A helical minibinder against a cupin domain

The site on this actinomycete cupin type-2 domain-containing protein poses a problem of mixed chemistry. Its strands and loops set greasy side chains and proline rings beside acidic groups, so a binder has to cover nonpolar surface without stranding a charge. The structures here are modeled, and every effect on binding is a prediction drawn from them.

The target: MKIKKKSELNPIIMNDGEVSGIKFFPMITEKDGAPNFAMRLFEIEPHGHTPKHTHPWEHEVVILSGSGYVLKVEEKIAIEKDDFILVPPEMLHQFIAGENGMNMVCVVPNEGQPK

The starting binder, 74 residues long, which meets the site mainly through its first helix: HLTEDQQQLIQYKIEQLEGEIKVLKKMLAEAKDIRDNPSDLSEEDRREIKYKISSIRYSIRMRRRAIRYLKRLQ

Modelled complex:
Amino acid sequence: MKIKKKSELNPIIMNDGEVSGIKFFPMITEKDGAPNFAMRLFEIEPHGHTPKHTHPWEHEVVILSGSGYVLKVEEKIAIEKDDFILVPPEMLHQFIAGENGMNMVCVVPNEGQPK
Amino acid sequence: HLTEDQQQLIQYKIEQLEGEIKVLKKMLAEAKDIRDNPSDLSEEDRREIKYKISSIRYSIRMRRRAIRYLKRLQ
Repeated sequence: MKIKKKSELNPIIMNDGEVSGIKFFPMITEKDGAPNFAMRLFEIEPHGHTPKHTHPWEHEVVILSGSGYVLKVEEKIAIEKDDFILVPPEMLHQFIAGENGMNMVCVVPNEGQPK
Repeated sequence: HLTEDQQQLIQYKIEQLEGEIKVLKKMLAEAKDIRDNPSDLSEEDRREIKYKISSIRYSIRMRRRAIRYLKRLQ
């Protein structure tokens, strides 16, 4: 059994204009002995956002705190704490934090993830 | 002139794109296998699989282009 503590990890800082105001924590990955899925934490500053992009795999997302939007192609959909989001493979999407920021957990298949 | 954080992010993006290409190549091989082993495919299904193959090839090409651009920034 593994219990991973956020305080023990160094995040990847994501801030380059395509992505803004994010601390990215790959919390549980294949290196920890998880054979099928990677669990990642995104801490998004107020008005921060993920890239607008597609992937050949699904994302399963839960909003842990705060609020914001998910952009589905060009439709902006409000999301908040305790919302669960499925992003299908190849769907253009972006997550955008509101005025108070937004923290979310994203689960993806291991296949295709950075090693 | 790139900072350490910017370099780490660029490297992460390259690795993510490489992973996407790996999965897309697997999808491409599966689509080609369907095209090459049609048992009861309709003409519509054959047309759709050819379109899917072309779409996957385009997706791989665009990601390779993005990787080349990112590598030049390093």

Every mutation is in the binder, and each variant is built on the running best and compared with it.

The first variant combines L9->D, V23->I and M27->F. L9 rests on target M14 and D16, V23 on target P56, W57 and E111, and M27 grazes target P56 and E90. The variant is predicted to lose much of its affinity. No reliable pose emerges, perhaps because aspartate puts a negative charge beside target D16.

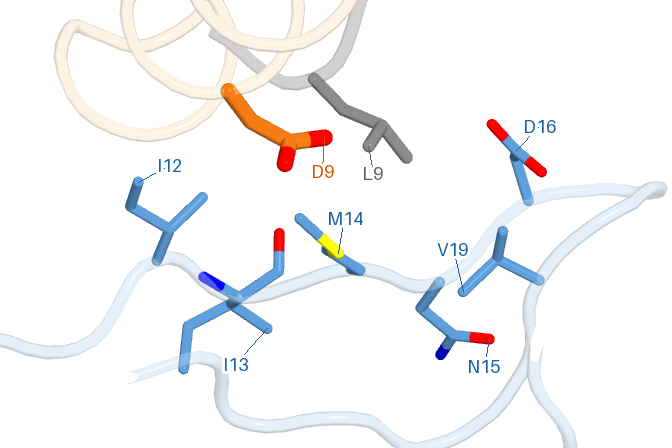
L9->D near target M14 and D16, with the old side chain gray, the new one orange and target residues blue. The close-ups each come from a single predicted structure, whose polar contacts are dashed; some don't hold up in repeat predictions, and the text doesn't count them.

Next come G19->W, E20->L and M27->L. G19 brushes target W57 and G112, E20 hydrogen-bonds to target H55 and lies against P56 and W57, and M27 is peripheral. The modeled complex seems far more loosely bound. Its pose is uncertain, but tryptophan may not fit where glycine sat.

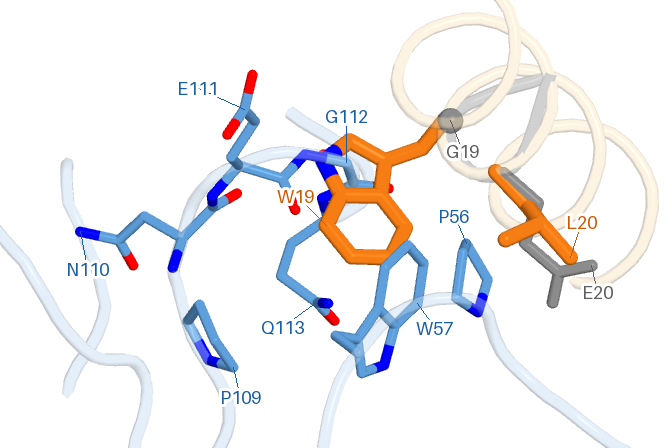
E20->L and G19->W, overlaid on the earlier pose near target P56, W57 and G112.

L9->W, K13->N and R63->N alter the leucine on target M14, a lysine salt-bridged to target D16 and E18, and a second-helix arginine skimming target T54. Together they are predicted to strongly disfavor complex formation. The binder finds no clear placement, plausibly because asparagine cannot balance those two acids.

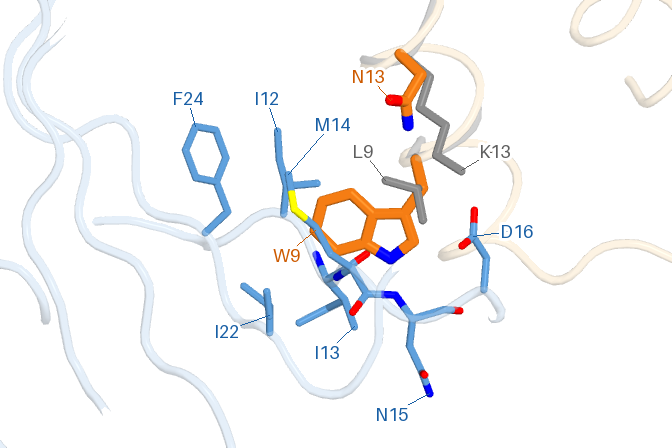
L9->W and K13->N, overlaid on the earlier pose near target M14 and D16.

E20->L and L24->I change two residues lying on target P56. The binder ends up binding much worse in the model, with no dependable pose. Leucine cannot hydrogen-bond to target H55, and beta-branched isoleucine may fit the proline poorly.

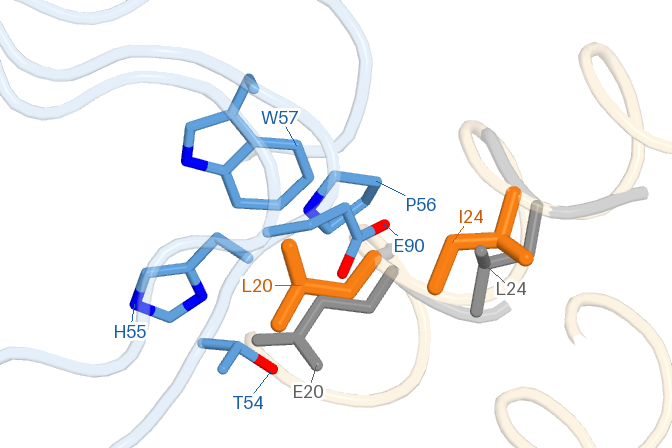
E20->L and L24->I, overlaid on the earlier pose near target H55, P56 and W57.

K13->Y, L24->M and K26->S replace the lysine at target D16 and E18, the leucine on target P56, and a lysine paired with target E111. Predicted affinity falls sharply, and the pose is unresolved. Losing salt bridges at both ends of the site is a likely cause.

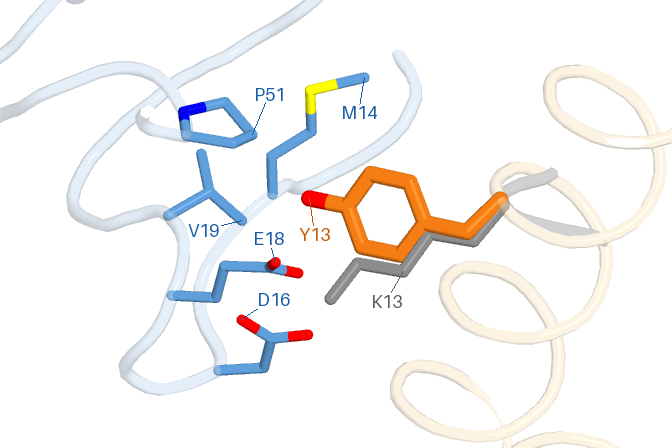
K13->Y, overlaid on the earlier pose near target D16 and E18.

K13->S, Q16->G and V23->P take in that same K13, a glutamine against target H55, W57 and P114, and the valine on target P56 and W57. The computed complex seems much looser and has no settled geometry. Glycine and proline both destabilize helices, so the binding helix itself may suffer.

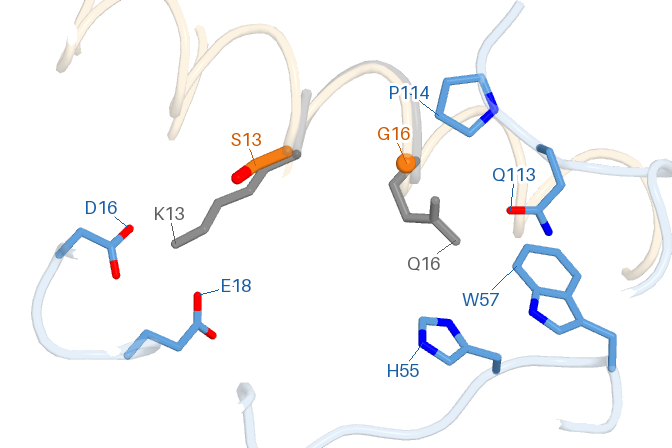
Q16->G and K13->S, overlaid on the earlier pose near target D16, E18, H55 and W57.

L24->F changes the leucine on target P56, and S59->A a second-helix serine with no lasting target contact. The pair is predicted to favor complex formation, and both enter the running best. Binder F24 still lies on target P56, and A59 remains off the interface. Aromatic rings stack well on proline and alanine suits helices, so either could contribute.

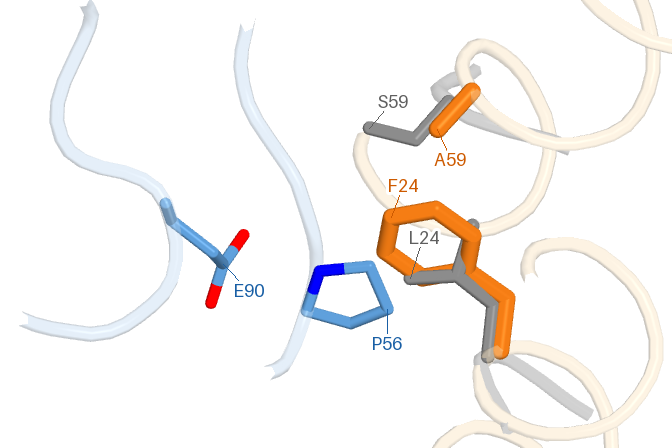
L24->F and S59->A, shown with target P56 and E90.

L9->W, Y12->P and F24->M touch the binder's contacts with target M14 and P56, including a tyrosine spanning target I12, M14, F24 and P114. Predicted binding ends up far worse, without a credible pose. Proline probably both disrupts the helix and uncovers the patch beneath the tyrosine.

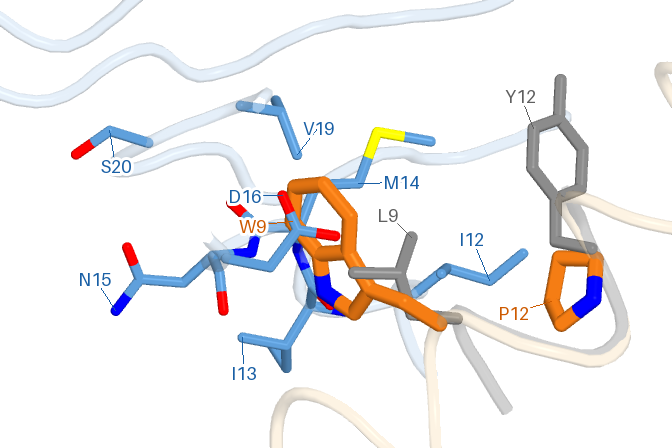
L9->W and Y12->P, overlaid on the earlier pose near target I12 and M14.

K13->Y, E20->Q and V23->R replace the lysine at target D16 and E18 and two residues against target P56 and W57. This variant is expected to lose a great deal of affinity. It has no clear pose; lost salt bridges or a bulky charge against those rings could be responsible.

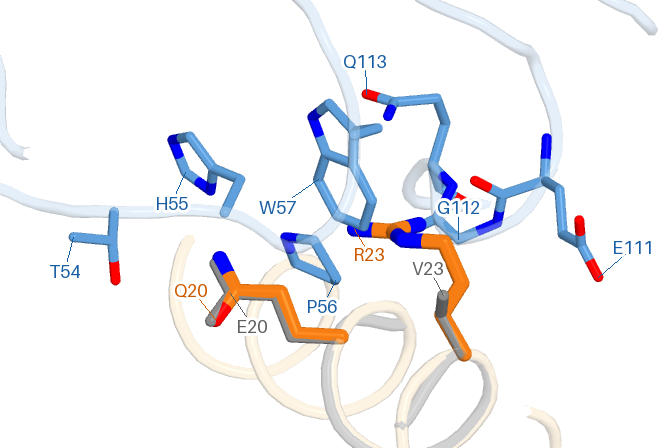
E20->Q and V23->R, overlaid on the earlier pose near target P56 and W57.

K13->R, K26->Q and M27->A alter both salt-bridging lysines and the methionine grazing target P56. The modeled complex seems much more weakly held, its arrangement uncertain. Arginine preserves the charge at 13, so its different shape may matter, or the loss of a partner for target E111.

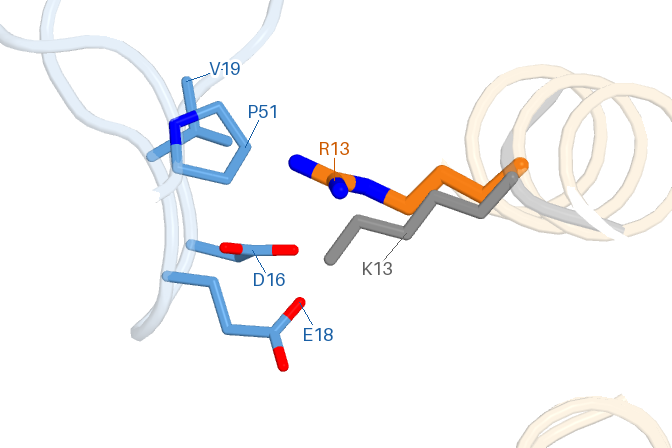
K13->R, overlaid on the earlier pose near target D16 and E18.

E20->D, V23->I and R63->I change the two residues against target P56 and W57 and the arginine near target T54. The prediction is that they heavily disfavor complex formation. No trustworthy pose shows why, though aspartate is a poor helix former and isoleucine may crowd the target's loop.

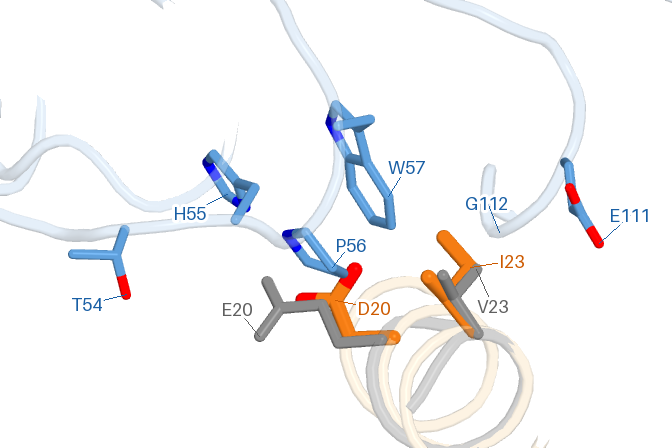
E20->D and V23->I, overlaid on the earlier pose near target P56 and W57.

Q8->R, L9->Y and E20->S replace residues touching, respectively, target I12, target M14 and D16, and target H55 through W57. Modeled binding ends up about as good as before, and the running best stays. R8 adds hydrogen bonds to the backbone of target N10 and P11, and Y9 extends to target I12 and V19. Meanwhile S20 loses touch with target H55, and binder K13 loses its bridge to target E18. Gains and losses may cancel. Apparently 9 can take a ring and 20 need not be acidic.

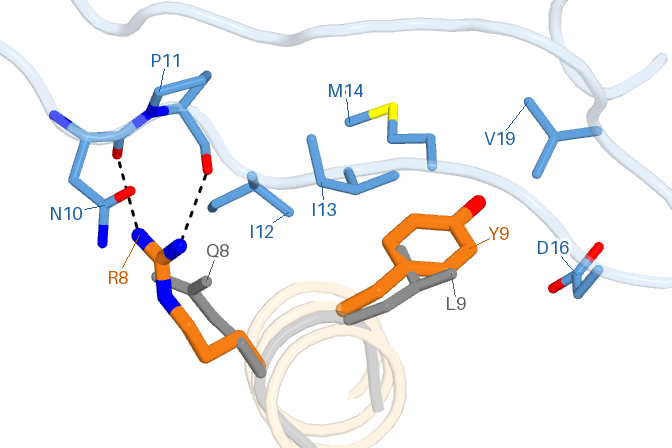
L9->Y and Q8->R near target N10, P11, I12, M14 and V19.

I21->V, A59->S and R64->E involve no residue in steady contact with the target. The variant is predicted to lose substantial affinity and has no reliable pose. Contacts cannot explain this, though weaker helices or altered charge might.

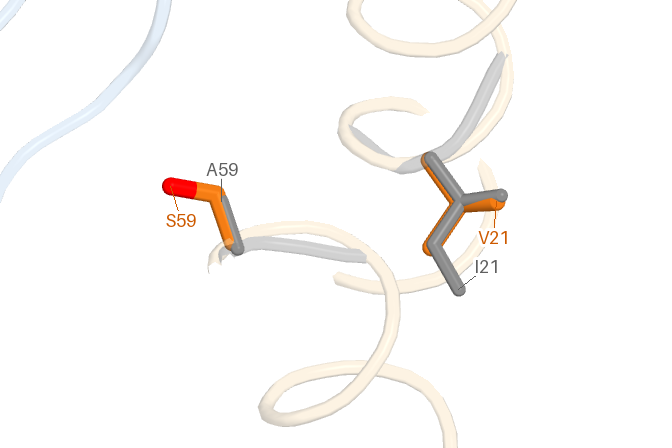
A59->S and I21->V, overlaid on the earlier pose, with no target residue close enough to draw.

Q8->A, L9->K and Y12->R rework the cluster covering target I12 and M14. The computed complex seems far less tightly bound. Its placement is unclear, probably because two charges now face a largely greasy strand.

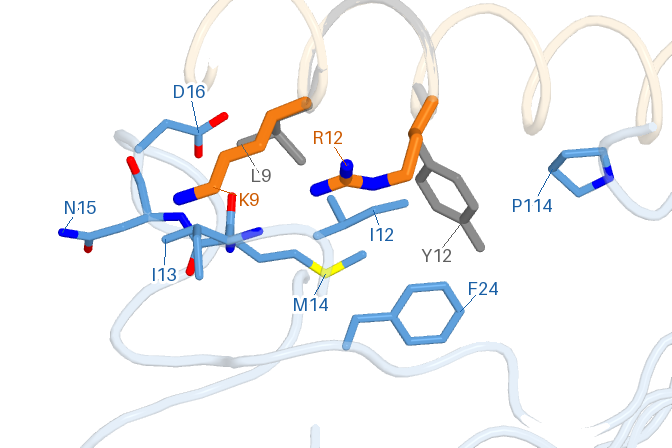
L9->K and Y12->R, overlaid on the earlier pose near target I12, M14 and F24.

Q16->L replaces a glutamine now lying on target W57 and P114, while L17->A and R46->Q change residues with no lasting target contact. The set is predicted to strongly favor complex formation, and all three join the running best. L16 packs against target H55, W57 and P114, and the other two still make no steady contact. Leucine likely suits these rings better than a polar amide, although it is never tested alone.

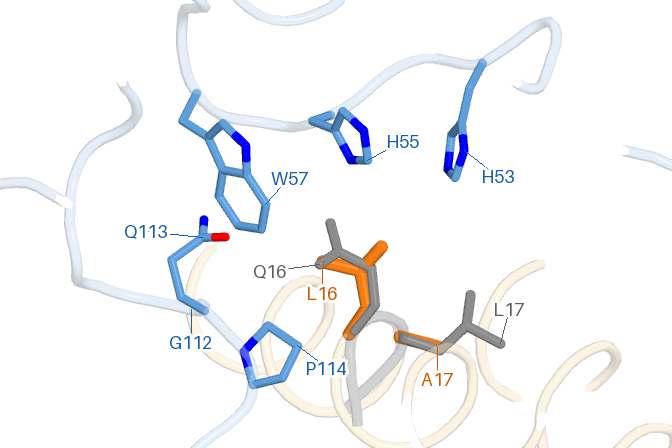
Q16->L and L17->A near target H55, W57 and P114.

G19->N, I21->V and K52->R change the glycine brushing target W57 and G112 and two residues without steady target contacts. The binder ends up binding far worse in the model. Yet N19 hydrogen-bonds to the backbone of target G112 and Q113, and R52 forms a salt bridge with target E90, so the new contacts do not explain the loss. Asparagine may crowd the loop, or V21, shared with an earlier losing variant, may weaken the fold.

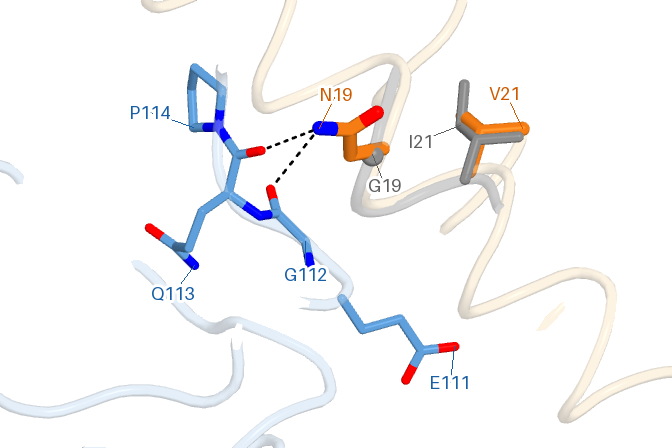
G19->N and I21->V near target G112 and Q113.

Y51->R, K52->R and A66->K alter second-helix residues that have no consistent target contact. The variant gains predicted affinity, and all three are kept. R52 pairs with target E90 and K66 with target E18, while R51 stays unengaged. Positive charge plausibly complements the acidic rim, though the previous variant shows that R52 does not guarantee a gain.

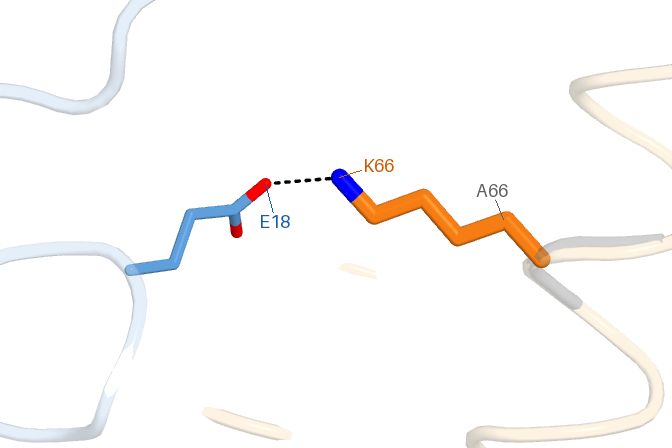
A66->K beside target E18.

That variant is the overall best, carrying Q16->L, L17->A, L24->F, R46->Q, Y51->R, K52->R, S59->A and A66->K. It is predicted to bind far better than the start, with a confidently modeled interface.

Its sequence: HLTEDQQQLIQYKIELAEGEIKVFKKMLAEAKDIRDNPSDLSEEDQREIKRRISSIRYAIRMRRRKIRYLKRLQ

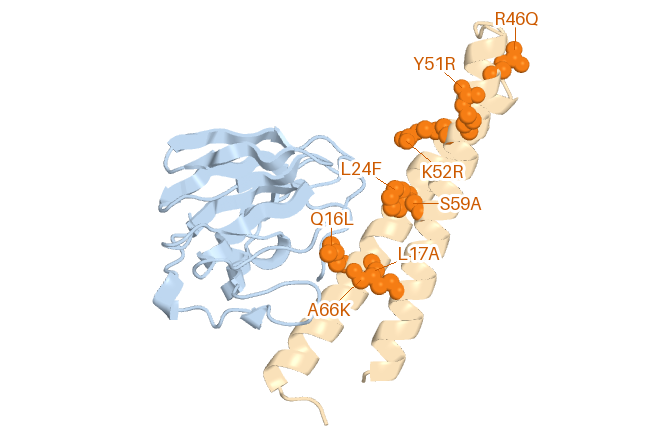
The final complex, with the target pale blue, the binder pale orange and mutated side chains as orange spheres.

For this target, the predictions favor an intact first helix with a largely nonpolar contact face. Binder L9 and Y12 cover the patch around target M14, L16 meets target H55, W57 and P114, and V23 and F24 lie on target P56. Binder E20 hydrogen-bonds to target H55, though serine is tolerated there alongside other changes. Around this core they favor positive side chains: binder K13 for target D16 and E18, K26 for target E111, R52 for target E90 and K66 for target E18, with binder R63 hydrogen-bonding to target T54.

They disfavor proline or new glycine in the binding helix, charges at binder positions 9 and 12, larger residues at 19, and replacing K13, V23, K26 or the off-interface I21. Because every variant changes several residues, these cautions rest on combinations and not on isolated effects.